# Mutating a nanobody against D-dopachrome decarboxylase

The target is D-dopachrome decarboxylase from Xenopus tropicalis: PFVELDTNLPPQQVPQDLAEKLCSATATILSKPRERVNVTVRTGVSMVVGGSCAPCTQLLVSSIGVVGTAEQNKEHSAKFFQFLTENMGLEQDRILLRFVPLEPWQVGKKATVMTFL

The starting nanobody, numbered sequentially along its chain: QVQLVESGGGLVQAGGSLRLSCAASRYPLSLVDMAWFRRAPGKEREFVAAIDWFRETTYYADSVKGRFTISRDHAKNTVSLQMNSLRPEDTAVYYCAILRYYPGRTPEERVRYWGQGTRVTVSA

Predicted starting complex, target first:
């Protein structure tokens, strides 16, 4: 799985270990090995959510096999929102979450795609 | 709605032990920081102990350090406070709490949800 977090919070207002925390939370939420979770955290970005520049975040979750249905994603959404509200101090109306299902041929690894691995 | 339910309080003689437990229904505790606070009769609520979810680092008030132990049970979705070598001054209502990330704030200011409390009485 790939997880990309963008926030307009400055780096000193997010946990210093947020990338590691998000990696562990994602592994738990998606039931994937921590070694298979890849995280990027971008702080201090210019963002507008709901017409407002107030503190906010967007989270993009991309994965093969576990983000493919509305029912799955509803359950994931509840858990990711809990994580973000508790570990970043943001309210639910300042959080957006996107799920992108991936096919194995869309993920490159070891100079090939996951289809052949 | 988060509901935190404490249990394990009661009457105990000085030098004795009690184990408090805090459970949440429909709210996973594995990814949140947890704490215990207490309020003695006629006094303000004070911090007792906390545990970080990620590194499971524990923190204790000086008055209980070495006597109390906070721990988690991920399978039961609970947090516990083992209280040993109890003293009459430990008499209080004990509350578990969920803490949110809030940099530069006291543990009390970080509380998002409070439990209902469980009474501990330590007789001389």
């Amino acid at each position: 799985p790939f997880v990309e977090l963008d926030t307009n919070l400055p780096p000193q207002q997010v946990p210093q270990d947020l990338a590691e925390k998000l990696c562990s939370a994602t592994a738990t939420i998606l039931s994937k090995p921590r070694e298979r979770v890849n995280v990027t955290v971008r702080t201090g970005v210019s963002m507008v959510v709901g017409g407002s520049c107030a503190p906010c975040t967007q989270l993009l979750v991309s994965s093969i096999g576990v983000v493919g249905t509305a029912e799955q994603n509803k359950e994931h959404s509840a858990k990711f929102f809990q994580f973000l509200t508790e570990n970043m101090g943001l309210e639910q109306d300042r959080i957006l979450l996107r799920f992108v299902p991936l096919e194995p041929w869309q993920v490159g690894k070891k100079a090939t795609v996951m289809t052949f691995l | 709605q988060v509901q935190l339910v404490e249990s394990g309080g009661g009457l105990v003689q000085a030098g004795g032990s009690l184990r408090l437990s805090c459970a949440a229904s429909r709210y996973p505790l594995s990814l949140v920081d947890m704490a215990w606070f207490r309020r003695a009769p006629g006094k303000e609520r004070e911090f007792v102990a906390a545990i970080d979810w990620f590194r499971e680092t524990t923190y204790y008030a000086d008055s209980v350090k070495g006597r109390f132990t906070i721990s988690r049970d991920h399978a039961k979705n609970t947090v516990s406070l083992q209280m040993n070598s109890l003293r009459p001054e430990d008499t209080a209502v004990y509350y578990c709490a969920i803490l949110r990330y809030y940099p530069g704030r006291t543990p009390e200011e970080r509380v998002r949800y409070w439990g209902q409390g469980t009474r501990v009485t330590v007789s001389a």

Every structure and change in binding described here is a computer prediction, with nothing measured at the bench.

## I98D+R100F

Both mutations fall in the nanobody's CDR3 loop, where Ile98 grazes the target's Glu86 and Arg100 lightly brushes its Glu86 and Glu91.

Predicted affinity is far lower, and the starting design remains the incumbent. The mutant has no reliable placement on the target. Adding a negative charge and removing a positive one beside two glutamates may be unfavorable, though the two effects cannot be separated.

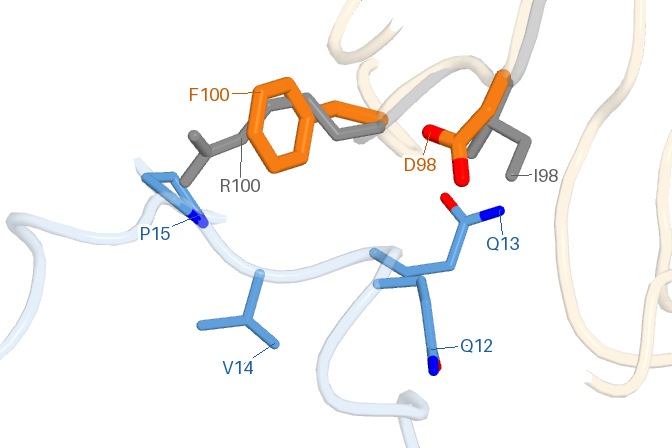
R100F and I98D near target Gln12, Gln13, Val14 and Pro15, with the old binder laid onto the new pose, old side chains in gray, new ones in orange and target residues in blue. Here and below, any dashes link polar atoms that lie close in one sampled model; the text goes by what most predictions agree on, which may be fewer bonds.

## R100G+Y101V

Beside the lightly engaged Arg100, CDR3's Tyr101 lies against target Gln13, Val14, Pro15, Asn87 and Met88. It also hydrogen-bonds to the backbone of Val14, while its own backbone pairs with that of Glu86.

This design falls far below the incumbent in predicted affinity, and its binding geometry is uncertain. Valine is probably too short to span the two target segments that tyrosine bridges, and glycine may loosen the loop.

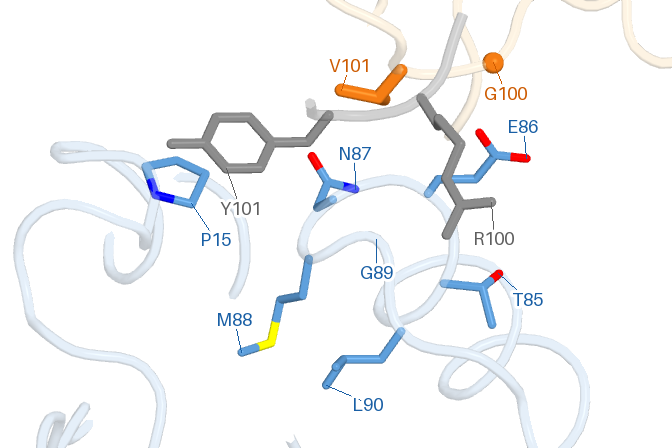
Y101V and R100G with target Pro15 and the stretch from Thr85 to Leu90.

## Y27K+Y101A

In CDR1, Tyr27 rests on target Gln82 and hydrogen-bonds to Glu86. It becomes lysine, while the nanobody's Tyr101, which reaches across target Pro15 and Met88, becomes alanine.

The result is much lower predicted affinity, with no trustworthy arrangement of the complex. Losing two aromatic rings plausibly strips packing from both loops.

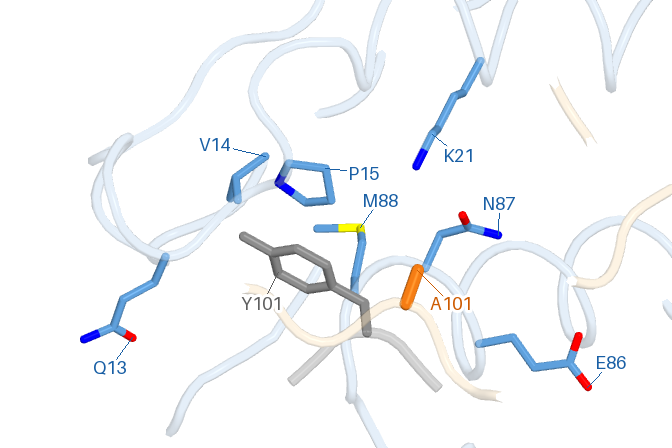
Y101A among target residues including Val14, Pro15, Asn87 and Met88.

## P28S+R100H

CDR1's Pro28 makes a backbone hydrogen bond to target Gln82, and CDR3's Arg100 only skims target Glu86 and Glu91.

Predicted affinity drops sharply, and the nanobody cannot be placed with confidence. The modest contacts of the old residues do not explain so large a loss.

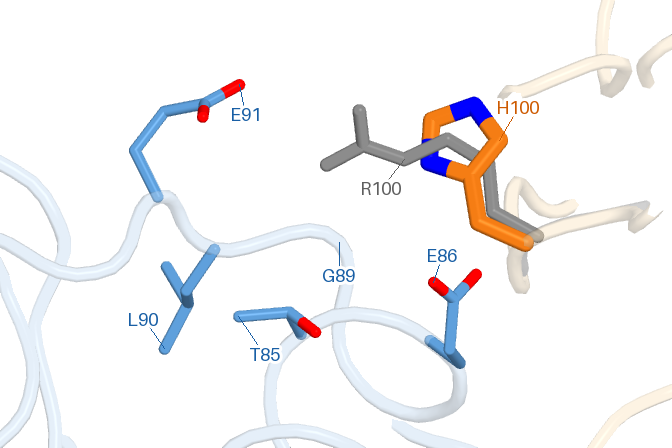
R100H beside target Thr85, Glu86, Gly89, Leu90 and Glu91.

## Y101F+P103G

This CDR3 pair takes the hydroxyl off Tyr101, which hydrogen-bonds to the target's Val14 backbone, and replaces Pro103, which just reaches target Gln13.

The incumbent stays, as predicted affinity is far lower. No dependable pose emerges. Phenylalanine keeps the ring, so the hydroxyl may matter, but trading rigid proline for flexible glycine could also unsettle the loop.

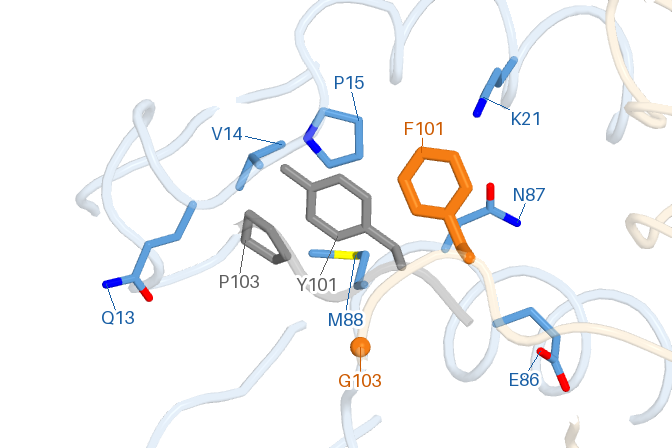
Y101F and P103G with target residues including Gln13, Val14, Pro15 and Asn87.

## L29V+R100G+Y101L

Leu29 in CDR1 has no lasting contact with the target. In CDR3, Arg100 sits at the fringe of the interface, and Tyr101 joins the target's Gln13–Pro15 loop to Asn87 and Met88.

Together the mutations give much lower predicted affinity and an unresolved binding mode. Leucine is hydrophobic but has neither a flat ring nor a hydroxyl, which may make it a poor substitute here.

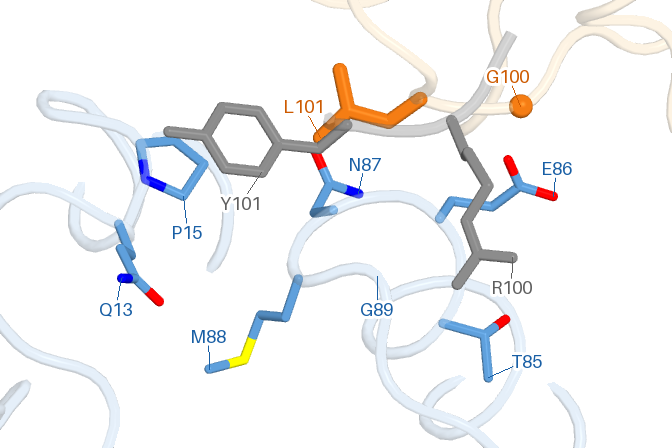
Y101L and R100G with target Gln13, Pro15 and Thr85 through Gly89.

## P28Q+R100Q

Glutamine replaces both the nanobody's Pro28, whose backbone bonds to target Gln82, and its Arg100, in glancing contact with target Glu86 and Glu91.

Predicted affinity is essentially unchanged, so the starting design is kept. Gln28 preserves the backbone bond, which evidently does not require proline. Gln100 hydrogen-bonds to the target's Thr85 backbone and lies against Glu86 and Gly89. Gains may be offset by losses elsewhere, including the salt bridge from nanobody Arg55 to target Glu20.

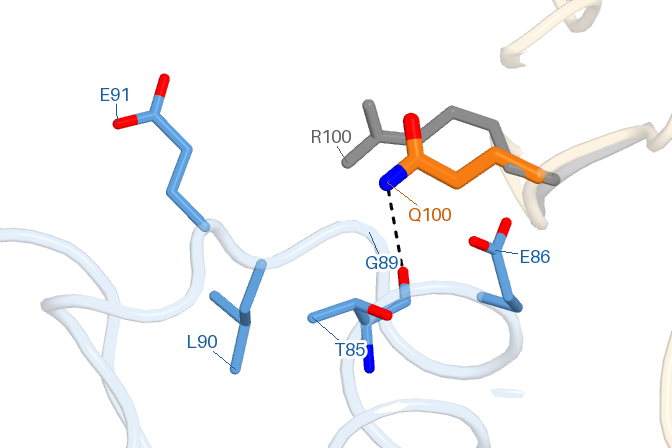
R100Q with target Thr85, Glu86, Gly89, Leu90 and Glu91.

## V32K+R55Y

Val32 in CDR1 sits against target Glu86, while Arg55 in CDR2 forms salt bridges with target Asp17 and Glu20.

Here predicted affinity is far lower, and the pose is too uncertain to read. Tyrosine cannot replace arginine's charge pairing, and a long, charged lysine may fit badly where valine packed, even with a glutamate nearby.

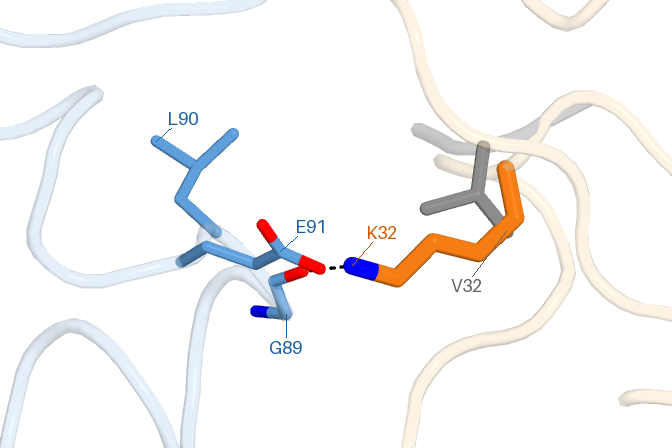
V32K near target Gly89, Leu90 and Glu91, with the old binder laid onto the new pose.

## L31I+Y101L

CDR1's Leu31 touches target Ala25 and makes a backbone hydrogen bond to Asn87. CDR3's Tyr101 meets that same asparagine, along with the target loop around Val14.

A steep fall in predicted affinity follows, leaving no credible complex. Tyrosine's loss is the likelier cause, given the earlier designs that replace it, although isoleucine's branch near the backbone could disturb CDR1.

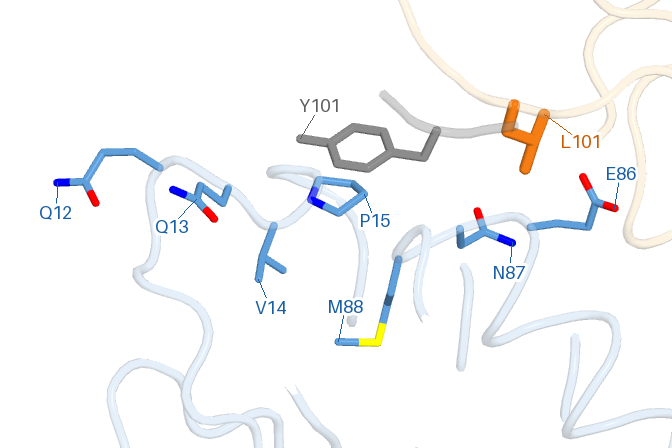
Y101L with target Gln12 through Pro15 and Glu86 through Met88.

## F54Y+R112H

Phe54 in CDR2 lies along a target helix at Glu20, Lys21 and Ser24. Arg112 in CDR3 hydrogen-bonds to target Thr85 and meets Glu86 through both packing and a salt bridge.

Predicted affinity is higher, making this design the incumbent. Tyr54 keeps the helix contacts and adds a hydrogen bond to target Arg34. His112 gives up the salt bridge and the Thr85 bond, but rests on Glu86 and hydrogen-bonds to it. Either the added hydroxyl or the more compact histidine could account for the gain.

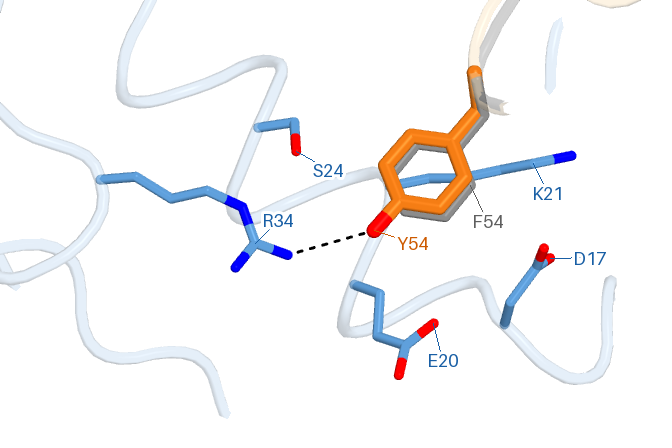
F54Y with target Asp17, Glu20, Lys21, Ser24 and Arg34.

## Y101L+H112Y

In the new incumbent's CDR3, His112 packs and hydrogen-bonds with target Glu86, and Tyr101 still spans the target's Val14 and Asn87 regions.

Replacing both leaves predicted affinity much lower, without a well-defined pose. Tyrosine may be too bulky at position 112, but Y101L has now accompanied a large loss with several different partners, which points to position 101.

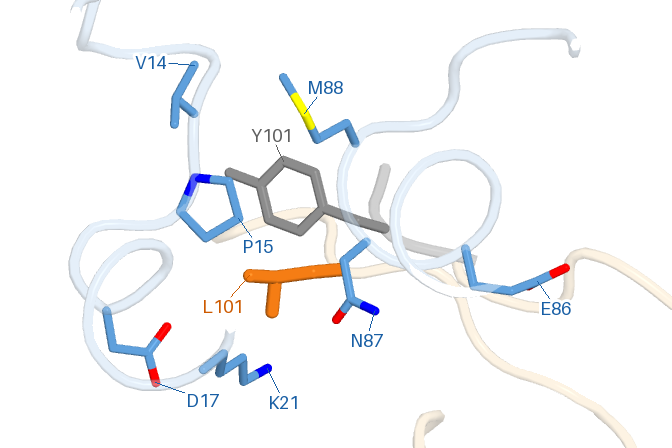
Y101L among target residues including Val14, Pro15, Glu86 and Met88.

## R55Y+R100K

The incumbent's Arg55 pairs with target Asp17 and Glu20, and its Arg100 now leans on target Glu86.

The design has lower predicted affinity and is set aside. Lys100 retains the Glu86 contact. Tyr55 touches and hydrogen-bonds to Asp17, but the salt bridges are gone, and nanobody Tyr101 loses its bond to target Val14. Removing a positive charge from an acidic patch is a likely cost, which new contacts elsewhere apparently do not repay.

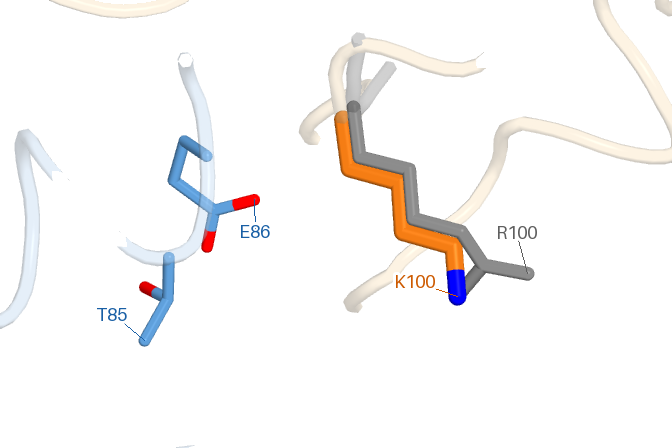
R100K beside target Thr85 and Glu86.

## Y54F+T106S

The nanobody's Tyr54, which lies on target Glu20, Lys21 and Ser24 and bonds to Arg34, reverts to phenylalanine. Thr106 in CDR3 has no consistent target contact.

Predicted affinity is slightly higher, and this becomes the incumbent, carrying T106S+R112H relative to the start. Phe54 keeps the packing without the Arg34 bond, and Ser106 finds no steady partner, so the contacts do not explain the small gain. The hydroxyl looks dispensable, hinting that R112H contributed to the earlier improvement, though it is never tested alone.

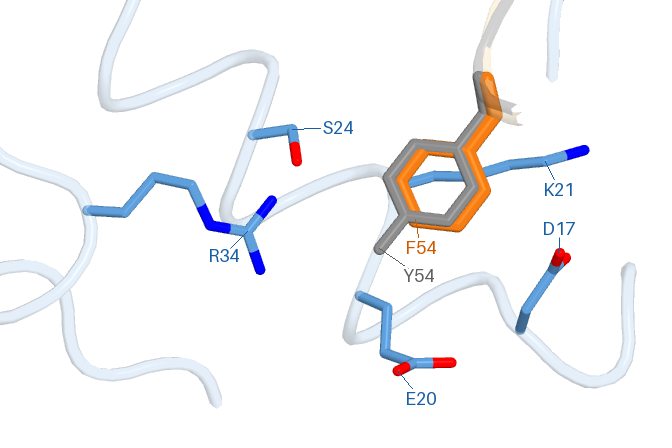
Y54F with target Asp17, Glu20, Lys21, Ser24 and Arg34.

## P28I+F54Y+R100G

Each binding loop takes a mutation. Pro28 bonds through its backbone to target Gln82, Phe54 covers the target helix around Lys21, and Arg100 now contacts target Glu86 and forms a salt bridge with Glu91.

Predicted affinity holds about level, and the incumbent stays. Ile28 keeps the backbone bond and reaches target Lys79, Tyr54 adds hydrogen bonds to target Glu20 and Arg34, and Gly100 hardly meets Glu86. These changes may cancel. Glycine's tolerance here also suggests that the earlier R100G designs suffered mainly from losing Tyr101.

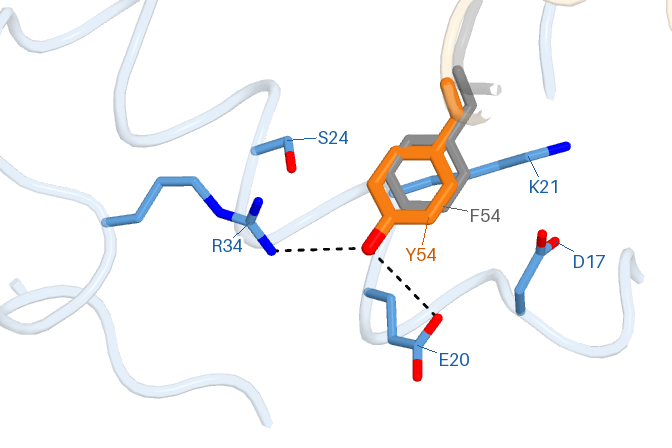
F54Y alongside target Asp17, Glu20, Lys21, Ser24 and Arg34.

## Y102R+H112R

CDR3's Tyr102 makes no persistent contact with the target. His112, which packs and hydrogen-bonds with target Glu86, returns to arginine.

This pair lowers predicted affinity and is not kept. Arg112 recovers its bond to target Thr85 and its salt bridge with Glu86, while nanobody Arg100 loses its packing on that glutamate. Arg102 gains no stable contact. Arginines may compete around Glu86, favoring histidine at 112, but an indirect effect of Y102R is also possible.

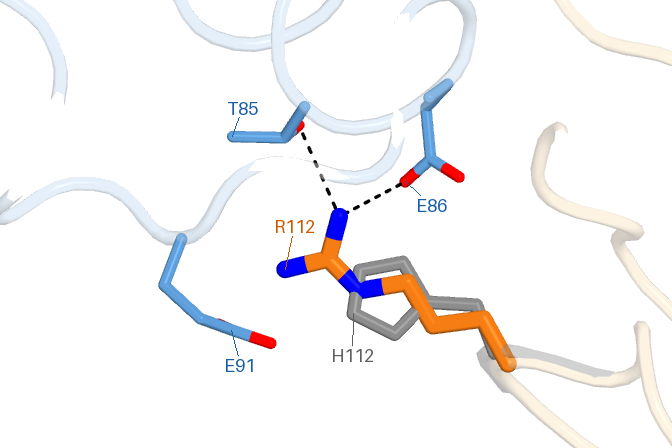
H112R with target Thr85, Glu86 and Glu91.

## V32I+Y102M+E108L

The incumbent's Val32 nestles against target Gln82 and Glu86. Neither Tyr102 nor Glu108 in CDR3 steadily engages the target.

Predicted affinity rises, and all three mutations are kept. Ile32 meets the same target residues, and neighboring Leu31 gains contact with target Phe83. Met102 and Leu108 have no regular target partners. The larger isoleucine may fill the space against the helix more snugly, though the CDR3 mutations could help through loop shape or the removal of a negative charge.

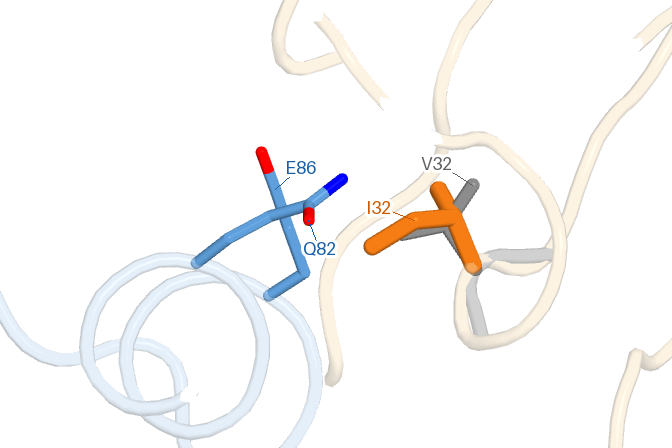
V32I against target Gln82 and Glu86.

## V32I+Y102M+T106S+E108L+R112H

This incumbent is the best design overall, with far higher predicted affinity than the start and a confidently modelled interface.

Its sequence: QVQLVESGGGLVQAGGSLRLSCAASRYPLSLIDMAWFRRAPGKEREFVAAIDWFRETTYYADSVKGRFTISRDHAKNTVSLQMNSLRPEDTAVYYCAILRYMPGRSPLERVHYWGQGTRVTVSA

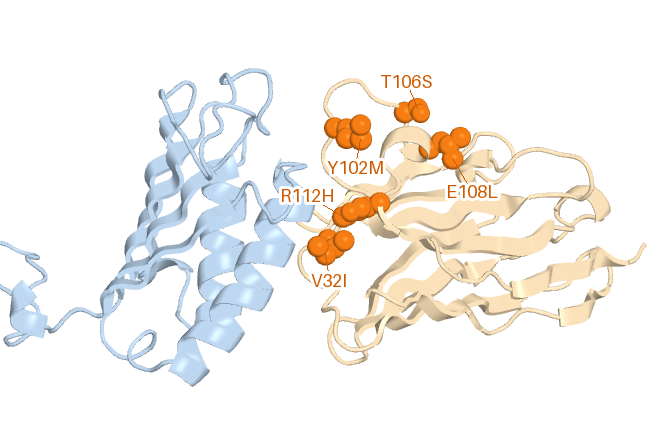
The whole final complex, with the target pale blue, the nanobody pale orange and side chains that differ from the start as orange spheres.

## What this target wants from a binder

The predictions favor tyrosine at nanobody position 101, bridging the target's Gln13–Pro15 loop and Asn87–Met88. Every design that replaces it has far lower predicted affinity, although each carries other mutations too.

In CDR2, they favor aromatic rings against target Lys21 and Ser24: Trp53, which is never varied, and phenylalanine or tyrosine at 54. Arg55 supplies a positive charge beside target Glu20. In CDR1, hydrophobic Leu31 covers target Ala25, Ile29 and Phe83, while Tyr27 and Ile32 engage target Gln82 and Glu86. The best designs also meet Glu86 with a hydrogen-bonding histidine at 112.

Nanobody positions 28 and 100 accept substitutions in some combinations but not others. Beyond keeping Tyr101, the predictions argue against removing Arg55's charge or putting charged residues at hydrophobic positions 32 and 98, though that evidence comes from paired mutations. Extra hydrogen bonds and salt bridges do not reliably raise predicted affinity here, and the favored designs all preserve the aromatic and hydrophobic packing.